User: What is the starting design, and how does it sit on its target?

The target, a bacterial rubrerythrin diiron-binding domain-containing protein: MENKELLKNIKQAVKMENEAALFYKHVALLSKDIRAGEMLMQFSQDEEKHRRILEYVVESYKHNHEKFDFPDIGPPPESGTLETSPLYAKKLSELTGESKPVLLTLREFIKKENIAIALYSKLSESSHDVNIRKFFGSLVKWEQRHLDLLERQATAFAVNR

The starting 72-residue minibinder: MSREEREFAKILNAIYQIAEEANEGKLSEEEVRDKLEKAARDFVKATGEEEKFEETLEAAQVLFERFRELLR

Predicted structure:
Amino acid sequence: MENKELLKNIKQAVKMENEAALFYKHVALLSKDIRAGEMLMQFSQDEEKHRRILEYVVESYKHNHEKFDFPDIGPPPESGTLETSPLYAKKLSELTGESKPVLLTLREFIKKENIAIALYSKLSESSHDVNIRKFFGSLVKWEQRHLDLLERQATAFAVNR
Amino acid sequence: MSREEREFAKILNAIYQIAEEANEGKLSEEEVRDKLEKAARDFVKATGEEEKFEETLEAAQVLFERFRELLR
Repeated sequence: MENKELLKNIKQAVKMENEAALFYKHVALLSKDIRAGEMLMQFSQDEEKHRRILEYVVESYKHNHEKFDFPDIGPPPESGTLETSPLYAKKLSELTGESKPVLLTLREFIKKENIAIALYSKLSESSHDVNIRKFFGSLVKWEQRHLDLLERQATAFAVNR
Repeated sequence: MSREEREFAKILNAIYQIAEEANEGKLSEEEVRDKLEKAARDFVKATGEEEKFEETLEAAQVLFERFRELLR
């Protein structure tokens, strides 16, 4: 992948991470005292960190003789330090009688995580540079963790429909 | 079921309904703003967090636009 095309994809990723961070934050604010709200706030903080790192990569290209600097991101937490509750998702459904807006919101989160994983996987796999592969491979791992946690919520909600 | 869980579901349903009505051409921009403000106000009063009205309204506005797009 040529550097001009890579830059375009990284700029797209910056926008995507910013939108995800804001979306998670806004829903988390409405659910602050609920266990799911803590998870969503943590997801927002993770996406904000990813946005800042991607912005750094864009700036490095502009100011380093058109060469990207890909920092080491580090792995996501391995253990299930964030808990989700199937009973919590069930209780929300019971409150509304028809929980379409909750389901739509959850599906939007999952959709955004899948889009991010697809983009970062493509960018990782299309490069011969080990640093580029490692950088985007790390982002895939971070987003996969978010996706796994969100899918547990979706499974719990679907079982209790 | 906690009060907070009930209020979360309530405001989410209100925002969704406002987005549905807006997409059906039933609401002016002013009516949308007024309804979102009411939803945010009702939420912060019910949860006892009235100092958070502005950030609640911002969240409601963002969710409204997201729901509008999904419903098109």

Expert: It binds mainly through two helices. On helix 1, F8 lies against target V27, L30 and S31, while L12 and Y16 cover the patch around target P101. Helix 3 runs along target F23, H26 and L30. Every structure and outcome here is a model's prediction, with nothing measured experimentally.

User: What does F8V do in the opening round?

Expert: The modelled interface deteriorates. Valine keeps target S31 but no longer reaches V27 or L30, so this hydrophobic patch seems to need a larger side chain.

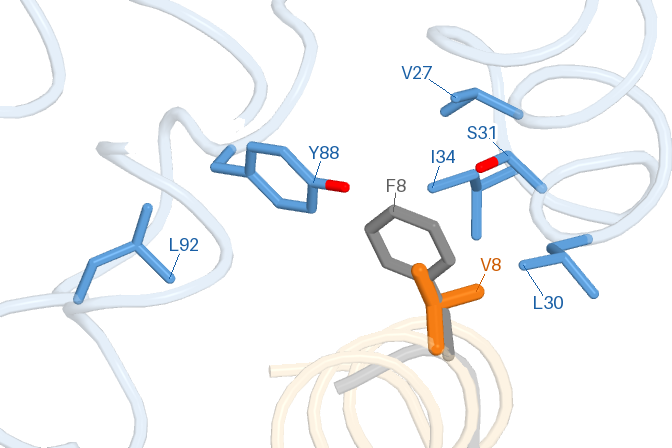
F8V near target V27, L30 and S31, with the old side chain gray, the new one orange and target residues blue. Here and below, any dashes link polar atoms that lie close in one sampled model; the text follows the consensus of the predictions, so the two can differ.

User: What about L12F/I15S/E58I?

Expert: Predicted binding weakens sharply, and the binder has no reliable placement. L12 fits against target P101 and V102, whereas I15 and E58 only graze the target. Phenylalanine may crowd that spot, but the swaps cannot be separated.

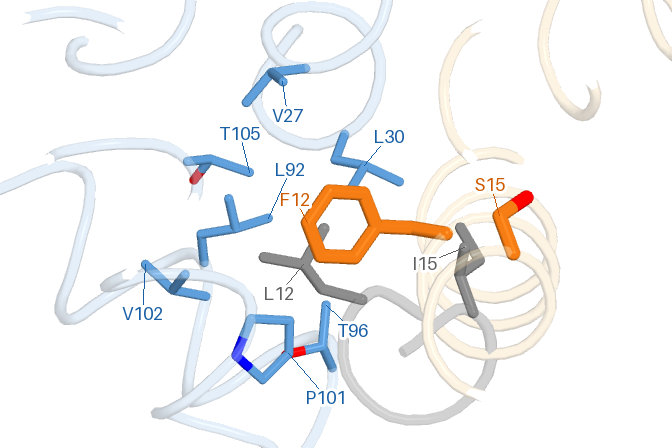
L12F and I15S with target L30, P101 and V102.

User: And A9F/L12F/I15E?

Expert: The modelled interface deteriorates badly, again without a dependable structure. L12F is the shared suspect, although adding bulk near target L92 and T96, or charge near target L30, could also hurt.

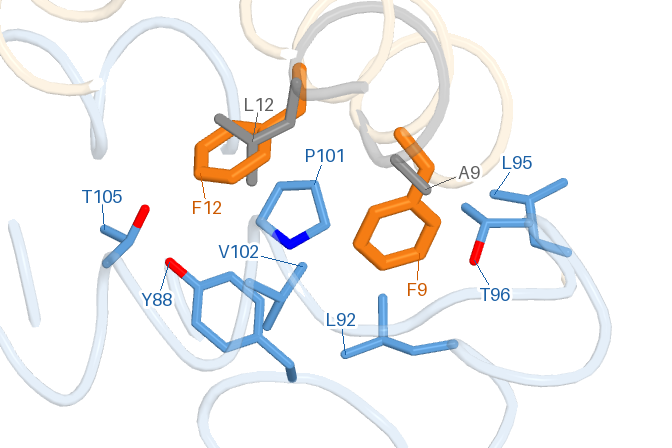
A9F and L12F with target L92, T96, P101 and V102.

User: How does K52R fare?

Expert: It is predicted to strengthen binding and becomes the current lead. Arginine still sits near the like-charged target K32, but its longer side chain adds a hydrogen bond to the backbone of target L29, probably anchoring this binder loop.

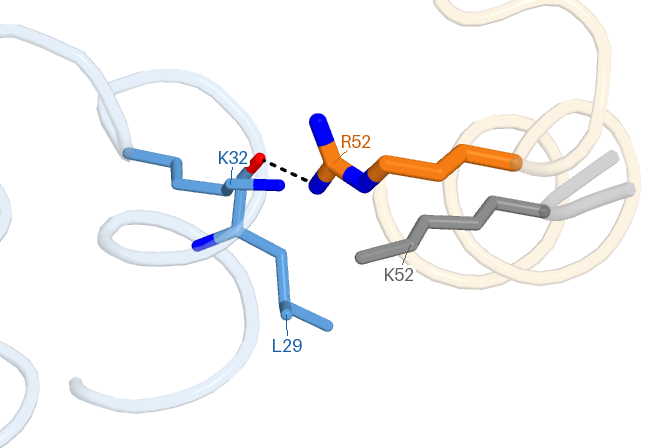
K52R beside target L29 and K32.

User: What happens with F8L/L12F/Y16R?

Expert: Predicted binding falls steeply, with no trustworthy pose to inspect. Three helix 1 residues that cover target V27, L30, P101 and L104 change together. Every design with L12F has fared poorly, but none isolates it.

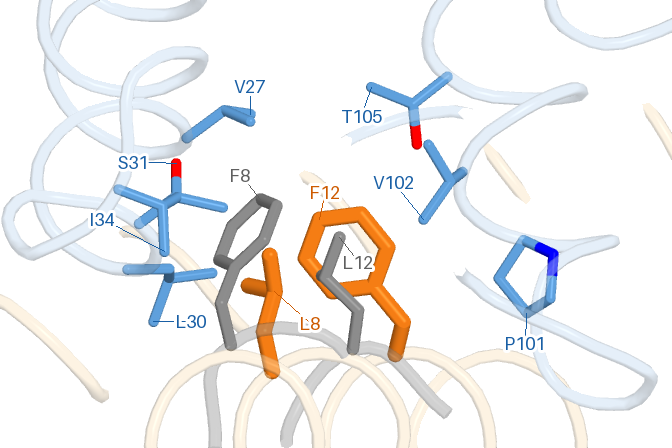
F8L and L12F with target V27, L30, P101 and V102.

User: And Y16H?

Expert: The modelled interface holds about level, so the current lead stays. Histidine keeps target P101 and loses L104, suggesting that a smaller ring suffices here.

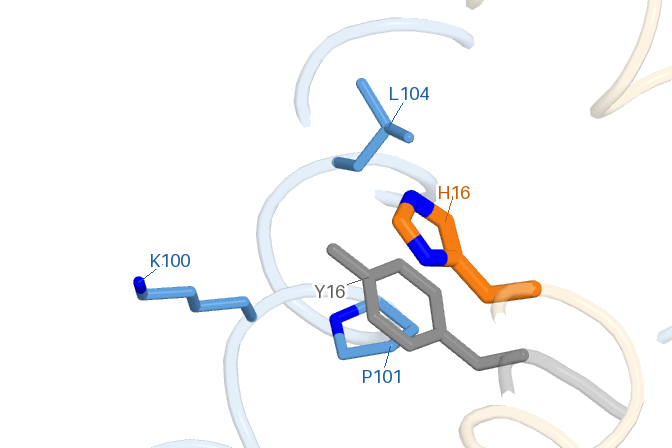
Y16H beside target K100, P101 and L104.

User: What comes of A59S?

Expert: The modelled interface improves greatly, making this the current lead. Serine retains alanine's contacts with target H26 and L30 and adds a hydrogen bond to H26. Binder E55, E58 and L63 also gain contacts, so the small hydroxyl appears to seat helix 3 more closely.

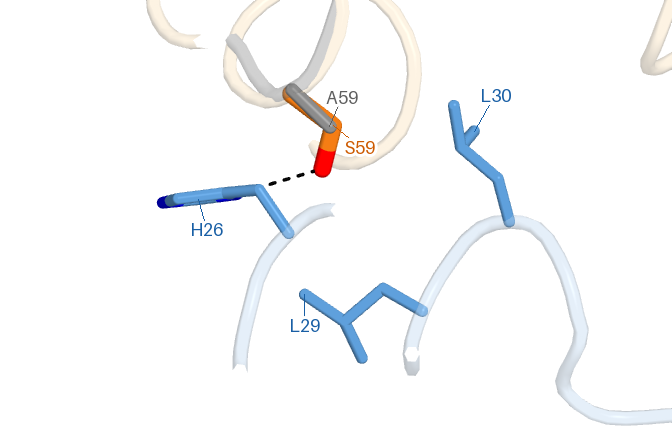
A59S with target H26, L29 and L30.

User: How about F8Y/R52K/L63I?

Expert: This set is predicted to weaken binding. Tyrosine keeps most of F8's contacts but loses target L87, lysine gives up the bond to target L29, and isoleucine trades target F23 for L30. Undoing K52R plausibly contributes, despite a new salt bridge between binder E49 and target K32.

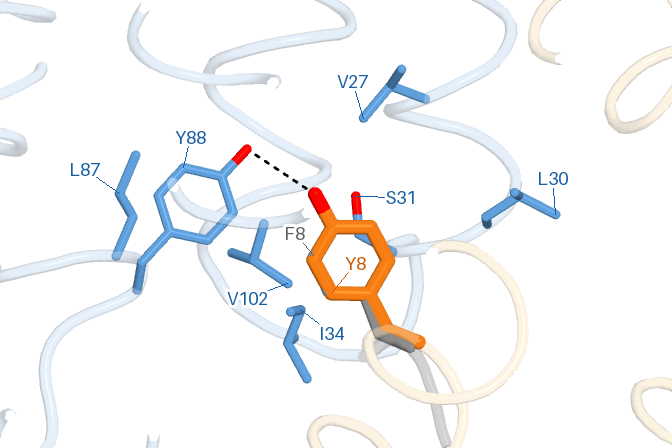
F8Y with target V27, L30, S31 and L87.

User: What does E58L do?

Expert: Predicted binding is essentially unchanged, and the swap is not kept. Both side chains rest on target H26, so the charge seems dispensable.

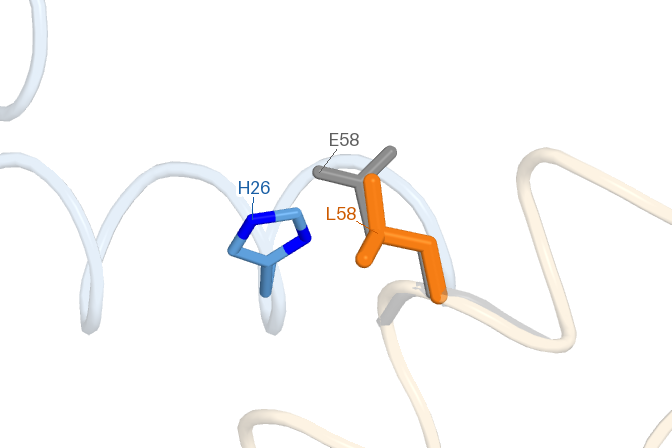
E58L beside target H26.

User: And I11E/L63F/R66T?

Expert: The modelled interface deteriorates severely, leaving no credible placement. Glutamate replaces a hydrophobic contact with target L30, phenylalanine adds bulk by target F23 and V27, and threonine shortens another contact with F23. Any of these could be responsible.

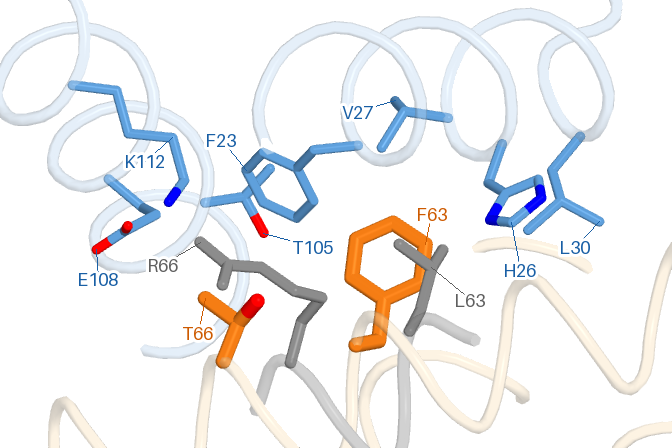
L63F and R66T with target F23, H26, V27 and K112.

User: What about L12Q?

Expert: It is predicted to weaken binding greatly. Glutamine hydrogen-bonds to target T105 but abandons V102, while binder L63 loses target H26 and V27. New salt bridges elsewhere do not compensate, which suggests that this position needs nonpolar packing.

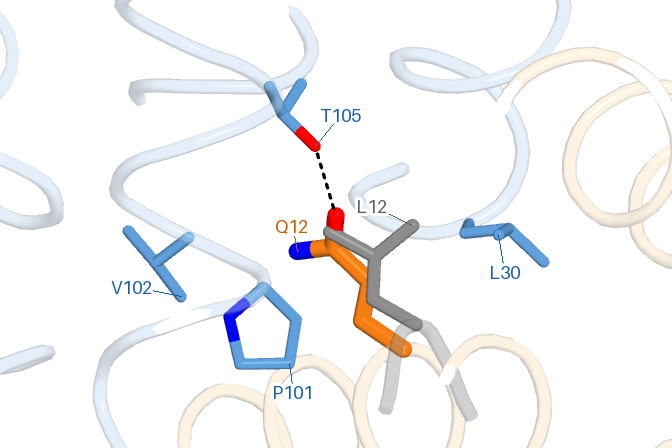
L12Q with target P101, V102 and T105.

User: How does Y16F/F67M/L70H turn out?

Expert: The modelled interface deteriorates. Phenylalanine keeps target P101 and L104, methionine skims T105 as F67 does, and histidine adds a hydrogen bond to E108. Binder N13 loses target E98, but the contacts offer no clear explanation.

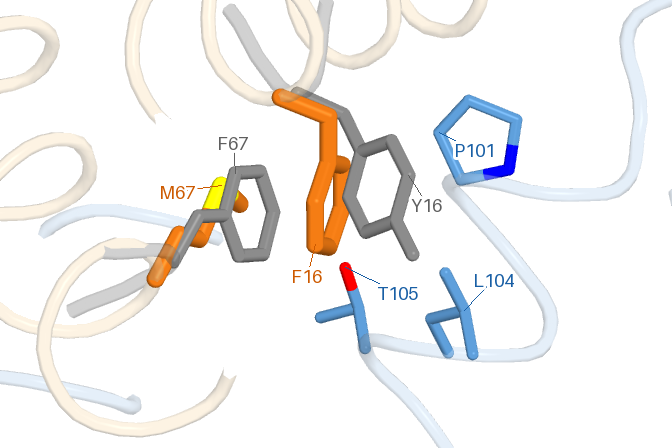
Y16F and F67M with target P101, L104 and T105.

User: And E4G/V62Y/R66F?

Expert: The modelled interface improves, and all three carry into the current lead. Where valine meets only target H26, tyrosine also covers L22 and F23 and hydrogen-bonds to the F23 backbone. Phenylalanine lies on target F23 and E108, removing a positive charge near K112, while glycine removes an acid beside target D33. Binder F67 gains target P101, and L70 moves from target E108 to L104. Broader aromatic packing and less repulsion may both help, though no swap is isolated.

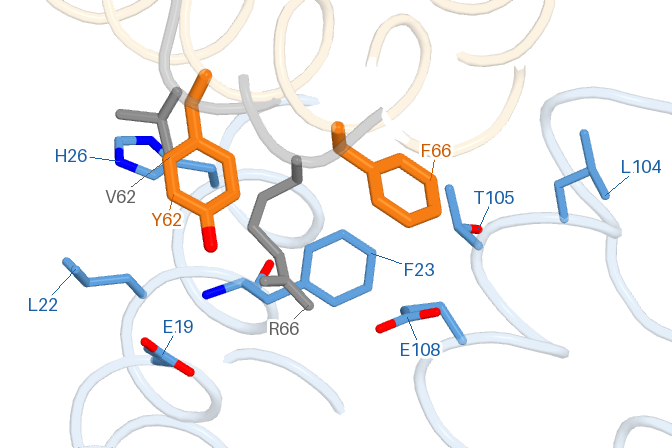
V62Y and R66F with target L22, F23, H26 and E108.

User: What does F67E do?

Expert: Predicted binding weakens. F67 now rests on target P101, L104 and T105, whereas glutamate finds no lasting contact, and binder L70 slips off L104. This largely nonpolar patch appears to suit a ring better than a charge.

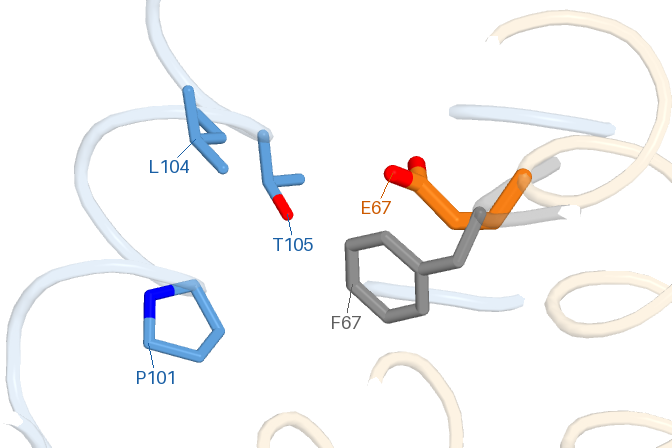
F67E with target P101, L104 and T105.

User: What about N13F/Y62F/F67T?

Expert: The modelled interface deteriorates heavily, and the binder shifts. F13 touches target E98 and P101 just as asparagine does. F62 keeps its packing but lacks the hydroxyl that bonds to target F23, and T67 loses hold of the target. Those two losses probably combine.

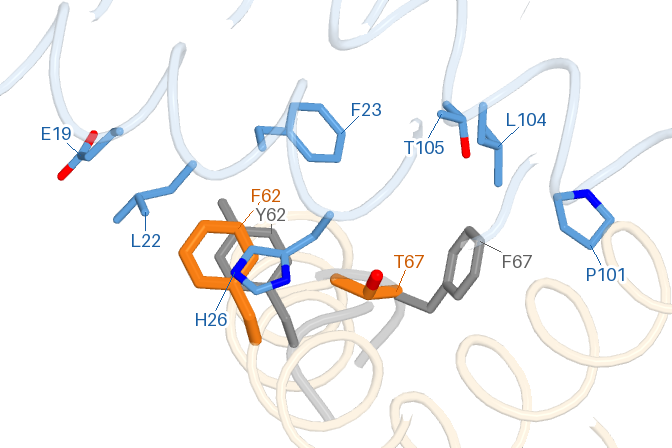
Y62F and F67T with target F23, H26, P101 and L104.

User: And R52Q/E58K/Y62D?

Expert: Binding is predicted to weaken substantially. Glutamine bonds to target K32 instead of L29, and lysine leaves target H26. Aspartate bonds to H26 but uncovers target L22 and F23. The new polar contacts seem a poor exchange, though the blame cannot be apportioned.

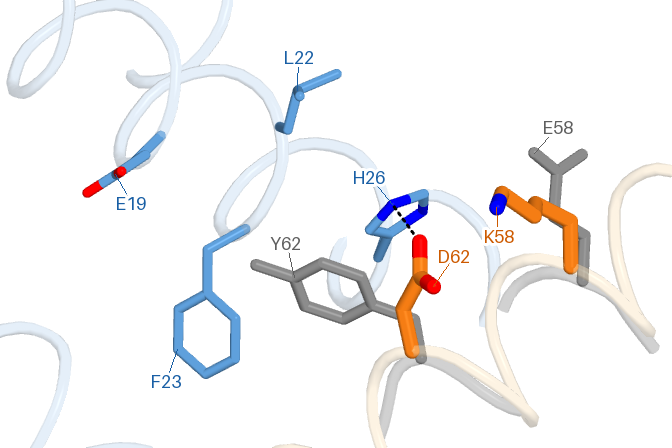
E58K and Y62D with target L22, F23 and H26.

User: Which design comes out best overall?

Expert: The one carrying E4G/K52R/A59S/V62Y/R66F, whose modelled interface is confident and much improved over the start.

Its sequence: MSRGEREFAKILNAIYQIAEEANEGKLSEEEVRDKLEKAARDFVKATGEEERFEETLESAQYLFEFFRELLR

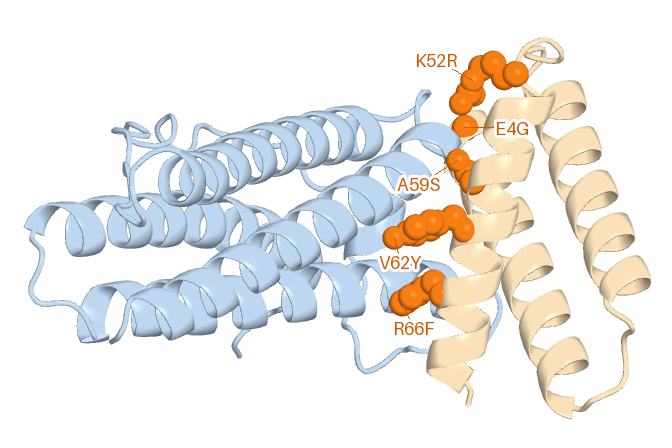
The final complex, with the target pale blue, the binder pale orange and side chains that differ from the start as orange spheres.

User: So what does this target want from a binder?

Expert: The predictions favor a hydrophobic core with a few well-placed hydrogen bonds. Single swaps support a large nonpolar residue at binder position 8 over target V27 and L30, leucine at 12 against V102, and phenylalanine at 67 over P101 and L104. They also favor serine at 59 bonding to target H26, and arginine at 52 reaching the backbone of target L29. Tyrosine at 62 and phenylalanine at 66 around target F23 are favored as part of a set, while positions 16 and 58 tolerate some change.

Avoid shrinking position 8 to valine, making 12 polar or putting an acid at 67. Phenylalanine at 12 is suspect too. An extra hydrogen bond seems to pay only when the surrounding packing survives.